A Minibinder for a Brassica β-Propeller Protein

The target is a KIB1-4 β-propeller domain-containing protein from Brassica, or possibly one domain of it: MSSLMFSKEDNRFYIPSRGGNYLCYLVEKQEKLEVMDLKFDEFPASVYEEVAKLSSLSRTDHLVESPTGQLFLVKWYGEDSEVWMDSEKDDENEGSTLKHVTKKFMVYRAGVQSGYYEKTMIHTEDIGDLCIFLGHSQAFCVPVSSSPGLKPNCIYFVGRNFGVYDLTTKTCTAFSTQYDGPVRRSKFPYWPL

The starting binder has 63 residues: SDDEGNVEFLLFKKKKGESNPEMDAVIEEAEKEGLKYFVMPQEDDDDDYEYYVVIIVKNPKKQ

The site is a largely nonpolar surface that includes the target's Phe133, Phe140, Tyr156, Val158, Phe162 and Phe175. The binder lays three strands across it, the first pairing with the target strand from Arg184 to Phe188. Below, residues numbered above 130 belong to the target and all others to the binder. Each mutant is made from, and compared with, the template, the best design so far. All structures and outcomes are computed predictions of the interface, not measurements.

1. Asn6→Gly + Lys36→Arg + Val57→Pro. Asn6 touches Gly149 and hydrogen-bonds to the Tyr190 backbone, Lys36 grazes Ser146 and Ser147, and Val57 rests on Gly149 and Leu150. The mutant is predicted to impair binding severely. No reliable pose emerges. Glycine and proline both tend to destabilize strands, a plausible cause, although the replacements cannot be judged separately.

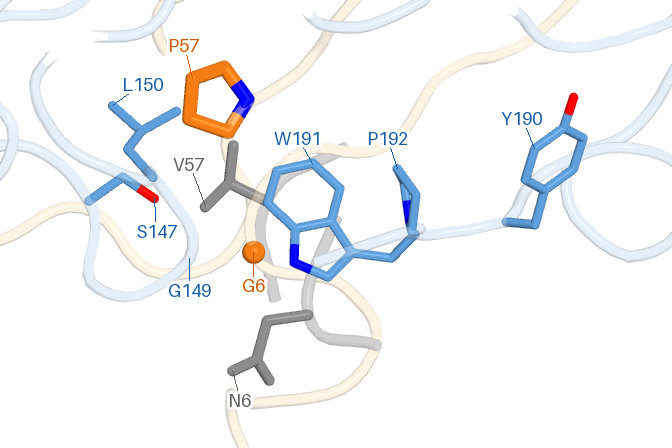
Asn6→Gly and Val57→Pro near target Gly149, Leu150 and Tyr190, with old side chains gray, new ones orange and target residues blue. Only one of the repeated predictions is pictured each time, with dashes for its possible hydrogen bonds; the description keeps to bonds found in a majority of the models.

2. Val57→Ile. The valine, in the third strand, contacts Gly149 and Leu150. Its replacement is predicted to be harmless, and the template stays. Isoleucine keeps these partners and reaches Ser147, while the salt bridge from Asp45 to Arg160 disappears. Either β-branched side chain apparently fits.

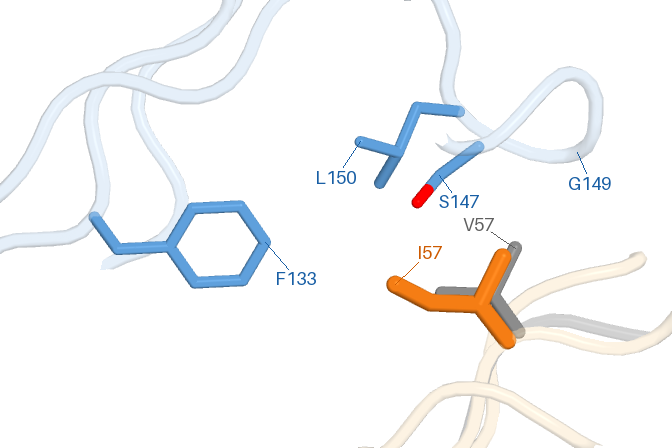
Val57→Ile beside target Ser147, Gly149 and Leu150.

3. Phe12→Trp + Gln42→Asp + Val57→His. Phe12 lies against Val183, Gln42 touches Val158 and hydrogen-bonds to the backbone of Gly159 and Arg160, and Val57 meets Gly149 and Leu150. A large loss of affinity is expected. The binder finds no dependable placement, so contacts cannot show which replacement is responsible.

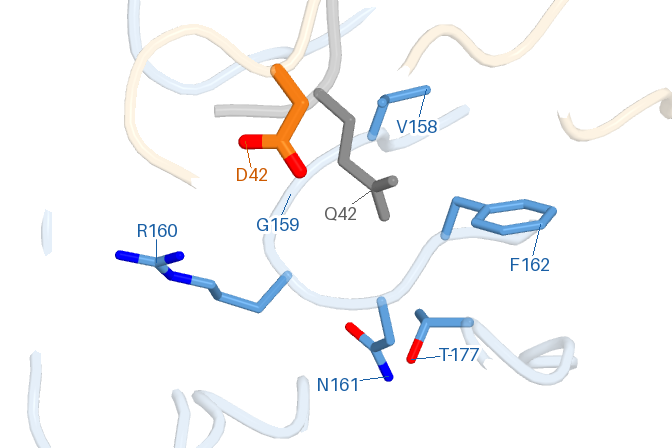
Gln42→Asp, laid onto the template's pose, near target Val158, Gly159 and Arg160.

4. Glu8→Tyr. This first-strand glutamate forms a salt bridge with Arg185 and leans on Lys187. Affinity is expected to change little, and the template is retained. Tyrosine only brushes Pro192, and the binder shifts, losing the backbone hydrogen bonds from Val7 to Phe188 and from Phe9 to Ser186. The contacts do not explain why this costs so little.

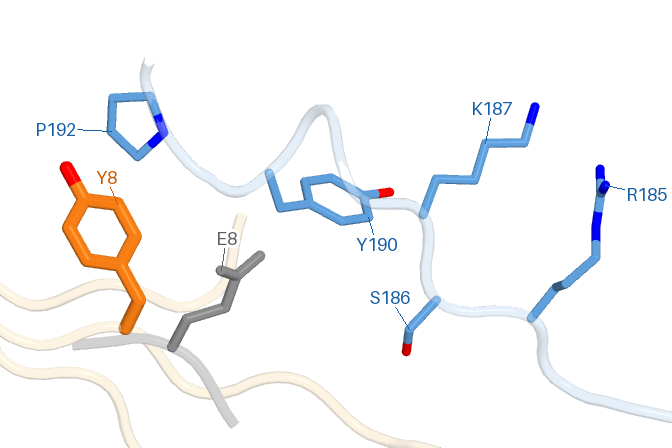
Glu8→Tyr with target Arg185, Lys187 and Pro192.

5. Gly5→Leu. The glycine, just before the first strand, skims the target from Lys187 to Trp191. This replacement is predicted to be very harmful. Leucine settles on Thr173 and Phe175 in a shifted pose that lacks Val7's backbone bond and Glu8's salt bridge. The original arrangement probably needs glycine's small size or flexibility.

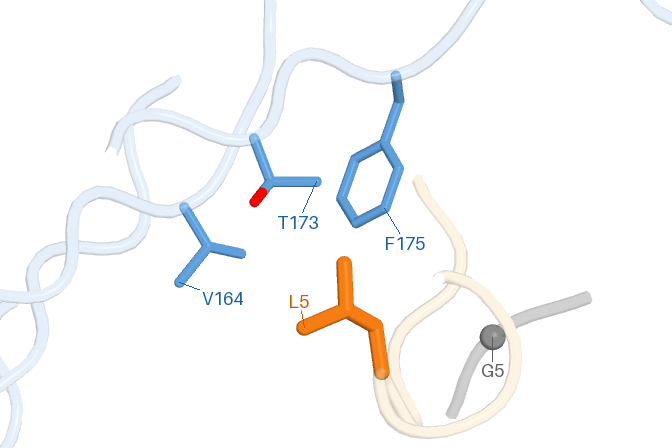
Gly5→Leu near target Thr173 and Phe175, with the old binder laid onto the new pose.

6. Gln42→Met. From its loop, the glutamine touches Val158 and bonds to the backbone of Gly159 and Arg160. Methionine is predicted to improve binding, and this mutant becomes the template. The new side chain lies along Arg160, Asn161 and Phe162, while neighboring Glu43 gains a backbone hydrogen bond to Gly159, though Glu4 leaves Trp191. A flexible nonpolar chain seems to suit the edge of the hydrophobic surface and let the loop settle.

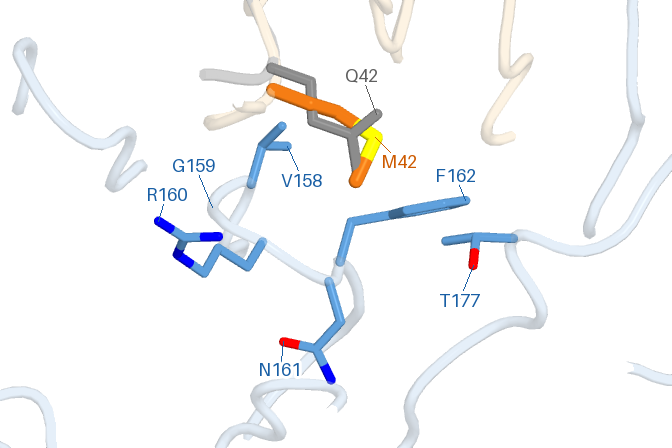
Gln42→Met beside target Arg160, Asn161 and Phe162.

7. Glu8→Gln + Phe9→Leu + Asp45→Thr. Glu8 pairs with Arg185, and Asp45 now only grazes Arg160. Phe9 sits among Tyr156, Phe162, Gly163, Val164 and Phe175. Together the replacements are expected to reduce affinity, and they are dropped. The pose shifts, Gln8 and Thr45 make no lasting contact, and Leu9 misses Tyr156 and Phe175. Since losing the salt bridge was tolerated in mutant 4, an underfilled pocket is the likelier cause.

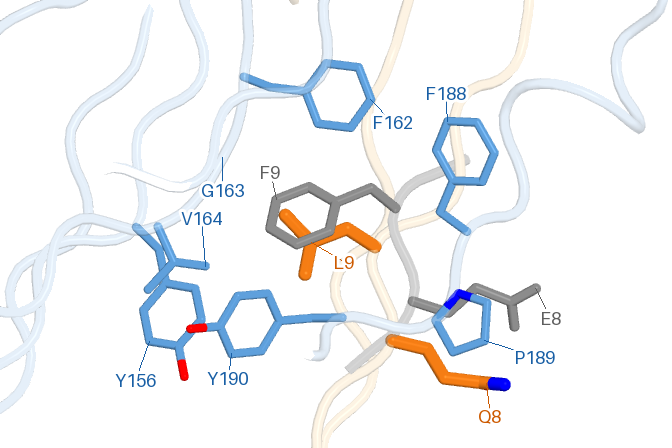
Phe9→Leu and Glu8→Gln with target Tyr156, Phe162 and Val164.

8. Met40→Phe. This second-strand methionine covers Phe133, Leu134, Gln138, Phe140 and Val158. The exchange is predicted to be neutral and is not kept. The ring retains these contacts and adds Gly135, while Asn6 loses its backbone bond to Tyr190. The patch appears to accept either large nonpolar residue.

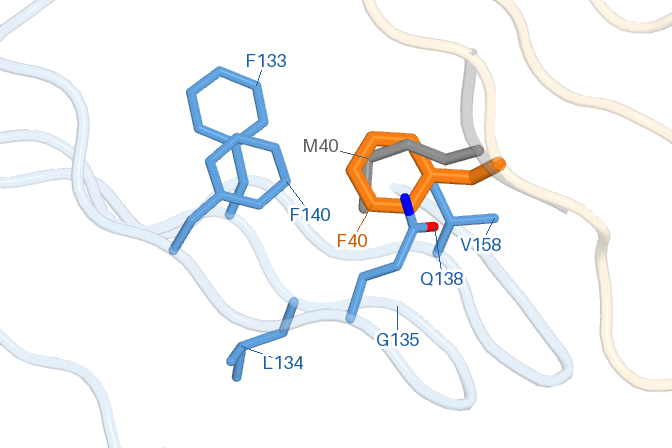
Met40→Phe against target Phe133, Phe140 and Val158.

9. Asn6→Tyr + Lys36→Arg + Asn59→Pro. In the template, Asn6 touches Gly149, Trp191 and Pro192 and pairs with the Tyr190 backbone. Lys36 is at the fringe of Ser146 and Ser147, and Asn59 has no consistent partner. The combination is predicted to be helpful, and all three replacements enter the template. Tyr6 trades the old contacts for Lys187, Arg36 hydrogen-bonds to Ser147, Pro59 rests on Pro148, and Val57 also reaches Ser147. A closer grip on this target loop may explain the gain, but no single replacement can be credited.

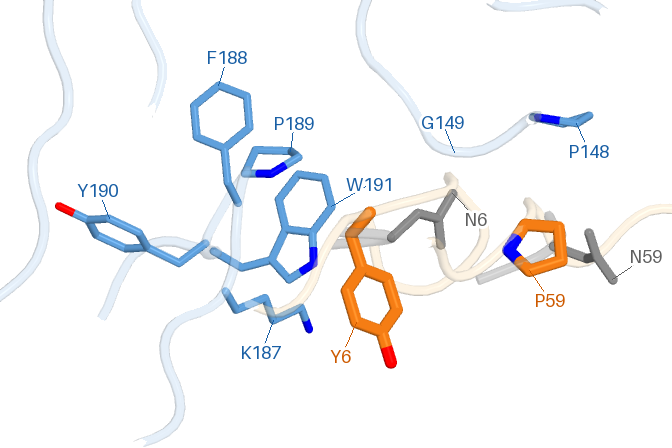
Asn6→Tyr and Asn59→Pro with target Lys187 and Pro148.

10. Ser1→Leu + Pro41→Trp + Pro60→Met. Ser1 lightly touches Trp191, Pro41 grazes Gln138 and Val158, and Pro60 contacts Pro148. These replacements are predicted to impair binding and are set aside. Trp41 meets His136 and forms a backbone hydrogen bond to Gln138, but Glu43 loses His136 and its bond to Gly159. Leu1 and Met60 find no stable partner. Removing two prolines may also loosen the binder.

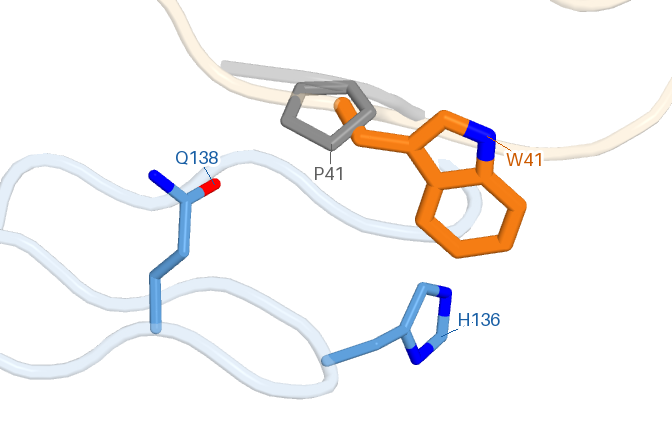
Pro41→Trp beside target His136 and Gln138.

11. Ser1→Asn + Phe9→Tyr + Phe12→Val. Ser1 brushes Trp191, Phe9 fills its pocket and pairs with the Ser186 backbone, and Phe12 covers Val183. Affinity is expected to fall sharply. Tyr9 keeps only Phe162 and Phe175, and neither Asn1 nor Val12 holds onto the target. The pocket may accommodate a hydroxyl poorly, though the smaller residue at 12 could contribute.

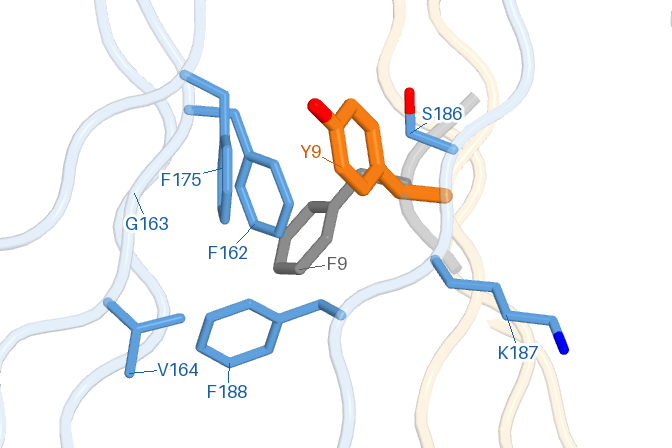
Phe9→Tyr with target Phe162, Phe175 and Ser186.

12. Val7→Thr + Met40→Phe + Lys58→His. Val7 contacts Leu150 and Tyr156 and pairs with Phe188. Met40 lies on Phe133, Leu134 and Val158, and Lys58 skims Pro148 and Gly149. The set is predicted to be harmless, leaving the template unchanged. Threonine, shaped much like valine, preserves the pairing and exchanges the Leu150 contact for another hydrogen bond to the Phe188 backbone. Phe40 again covers the nonpolar patch, and His58 stays peripheral.

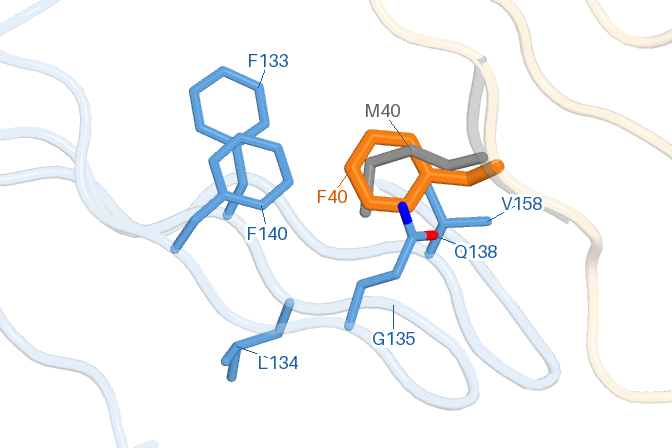
Met40→Phe among target Phe133, Gln138, Phe140 and Val158.

13. Phe9→Lys. The ring is enclosed by Tyr156, Phe162, Gly163, Val164 and Phe175. Lysine is predicted to impair binding greatly. It touches only Phe162 and Gly163, and the binder shifts, losing backbone bonds to Ser186 and Phe188 and the salt bridge to Arg185. Burying a charge among nonpolar residues is probably too costly.

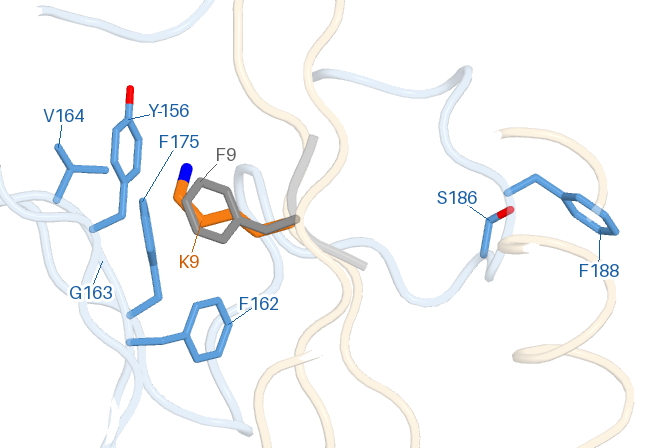
Phe9→Lys with target Tyr156, Phe162, Gly163 and Phe175.

14. Phe9→Thr. The same phenylalanine combines pocket contacts with a backbone bond to Ser186. A much lower affinity is expected here too. Threonine retains that bond and touches Phe188, but leaves the pocket empty. Strand pairing apparently cannot make up for the missing ring.

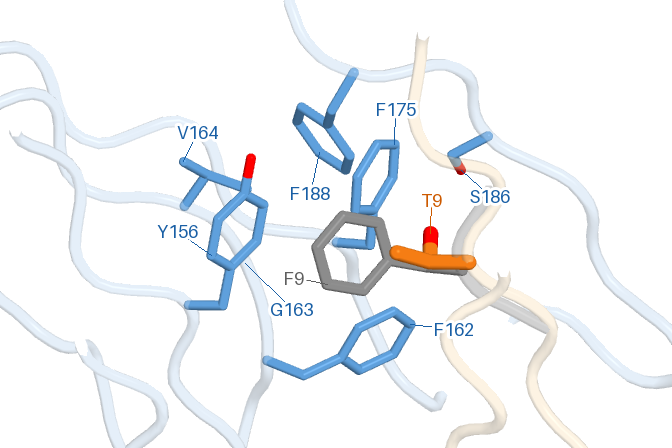
Phe9→Thr with target Phe162, Ser186 and Phe188.

15. Tyr6→Ala + Glu8→Tyr + Glu43→Ser. Tyr6 leans on Lys187, Glu8 pairs with Arg185, and Glu43 contacts His136, Gly159 and Arg160. The mutant is predicted to be harmful, so the template stands. Ala6 still touches Lys187, and Tyr8 lies on Arg185 and Lys187 without a salt bridge. Ser43 keeps the backbone bond to Gly159 but loses His136, and Val57 leaves Ser147. Several small losses may add up.

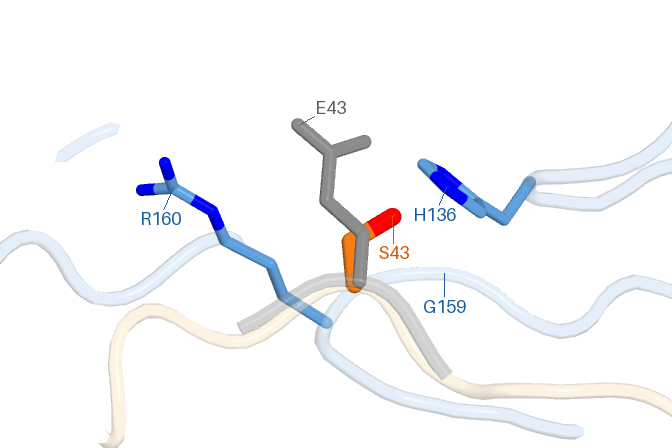
Glu43→Ser beside target His136, Gly159 and Arg160.

The best design is mutant 9, which carries Asn6→Tyr + Lys36→Arg + Gln42→Met + Asn59→Pro and is predicted to bind far better than the starting binder: SDDEGYVEFLLFKKKKGESNPEMDAVIEEAEKEGLRYFVMPMEDDDDDYEYYVVIIVKPPKKQ

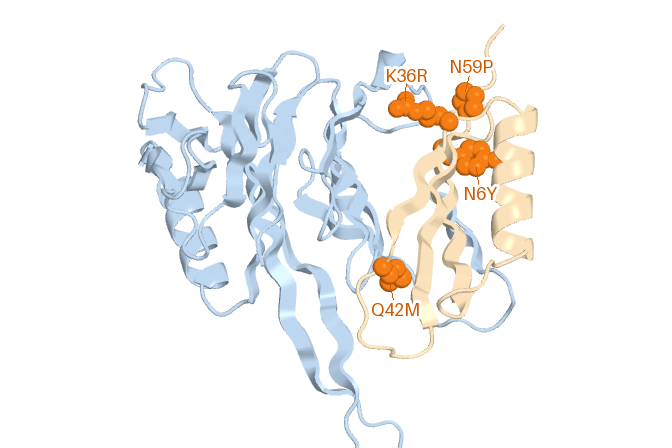
The final complex, with the target pale blue, the binder pale orange and side chains that differ from the start as orange spheres.

For this target, the predictions favor a first strand paired through binder positions 7, 9 and 11 with the target's Phe188, Ser186 and Arg184. Phenylalanine is preferred at 9, where every mutant with a smaller, polar or charged residue fares worse. Nonpolar side chains at 38, 40, 53 and 55 cover the surface around Phe133 and Val158, with methionine or phenylalanine acceptable at 40. Valine or isoleucine suits 57. At the edges, the predictions favor Met42 beside Glu43 and, as a group, Tyr6, Arg36 and Pro59. They argue against leucine in place of Gly5 and, less certainly, against glycine or proline within the strands at 6 and 57, or changes that pull Glu43 off His136.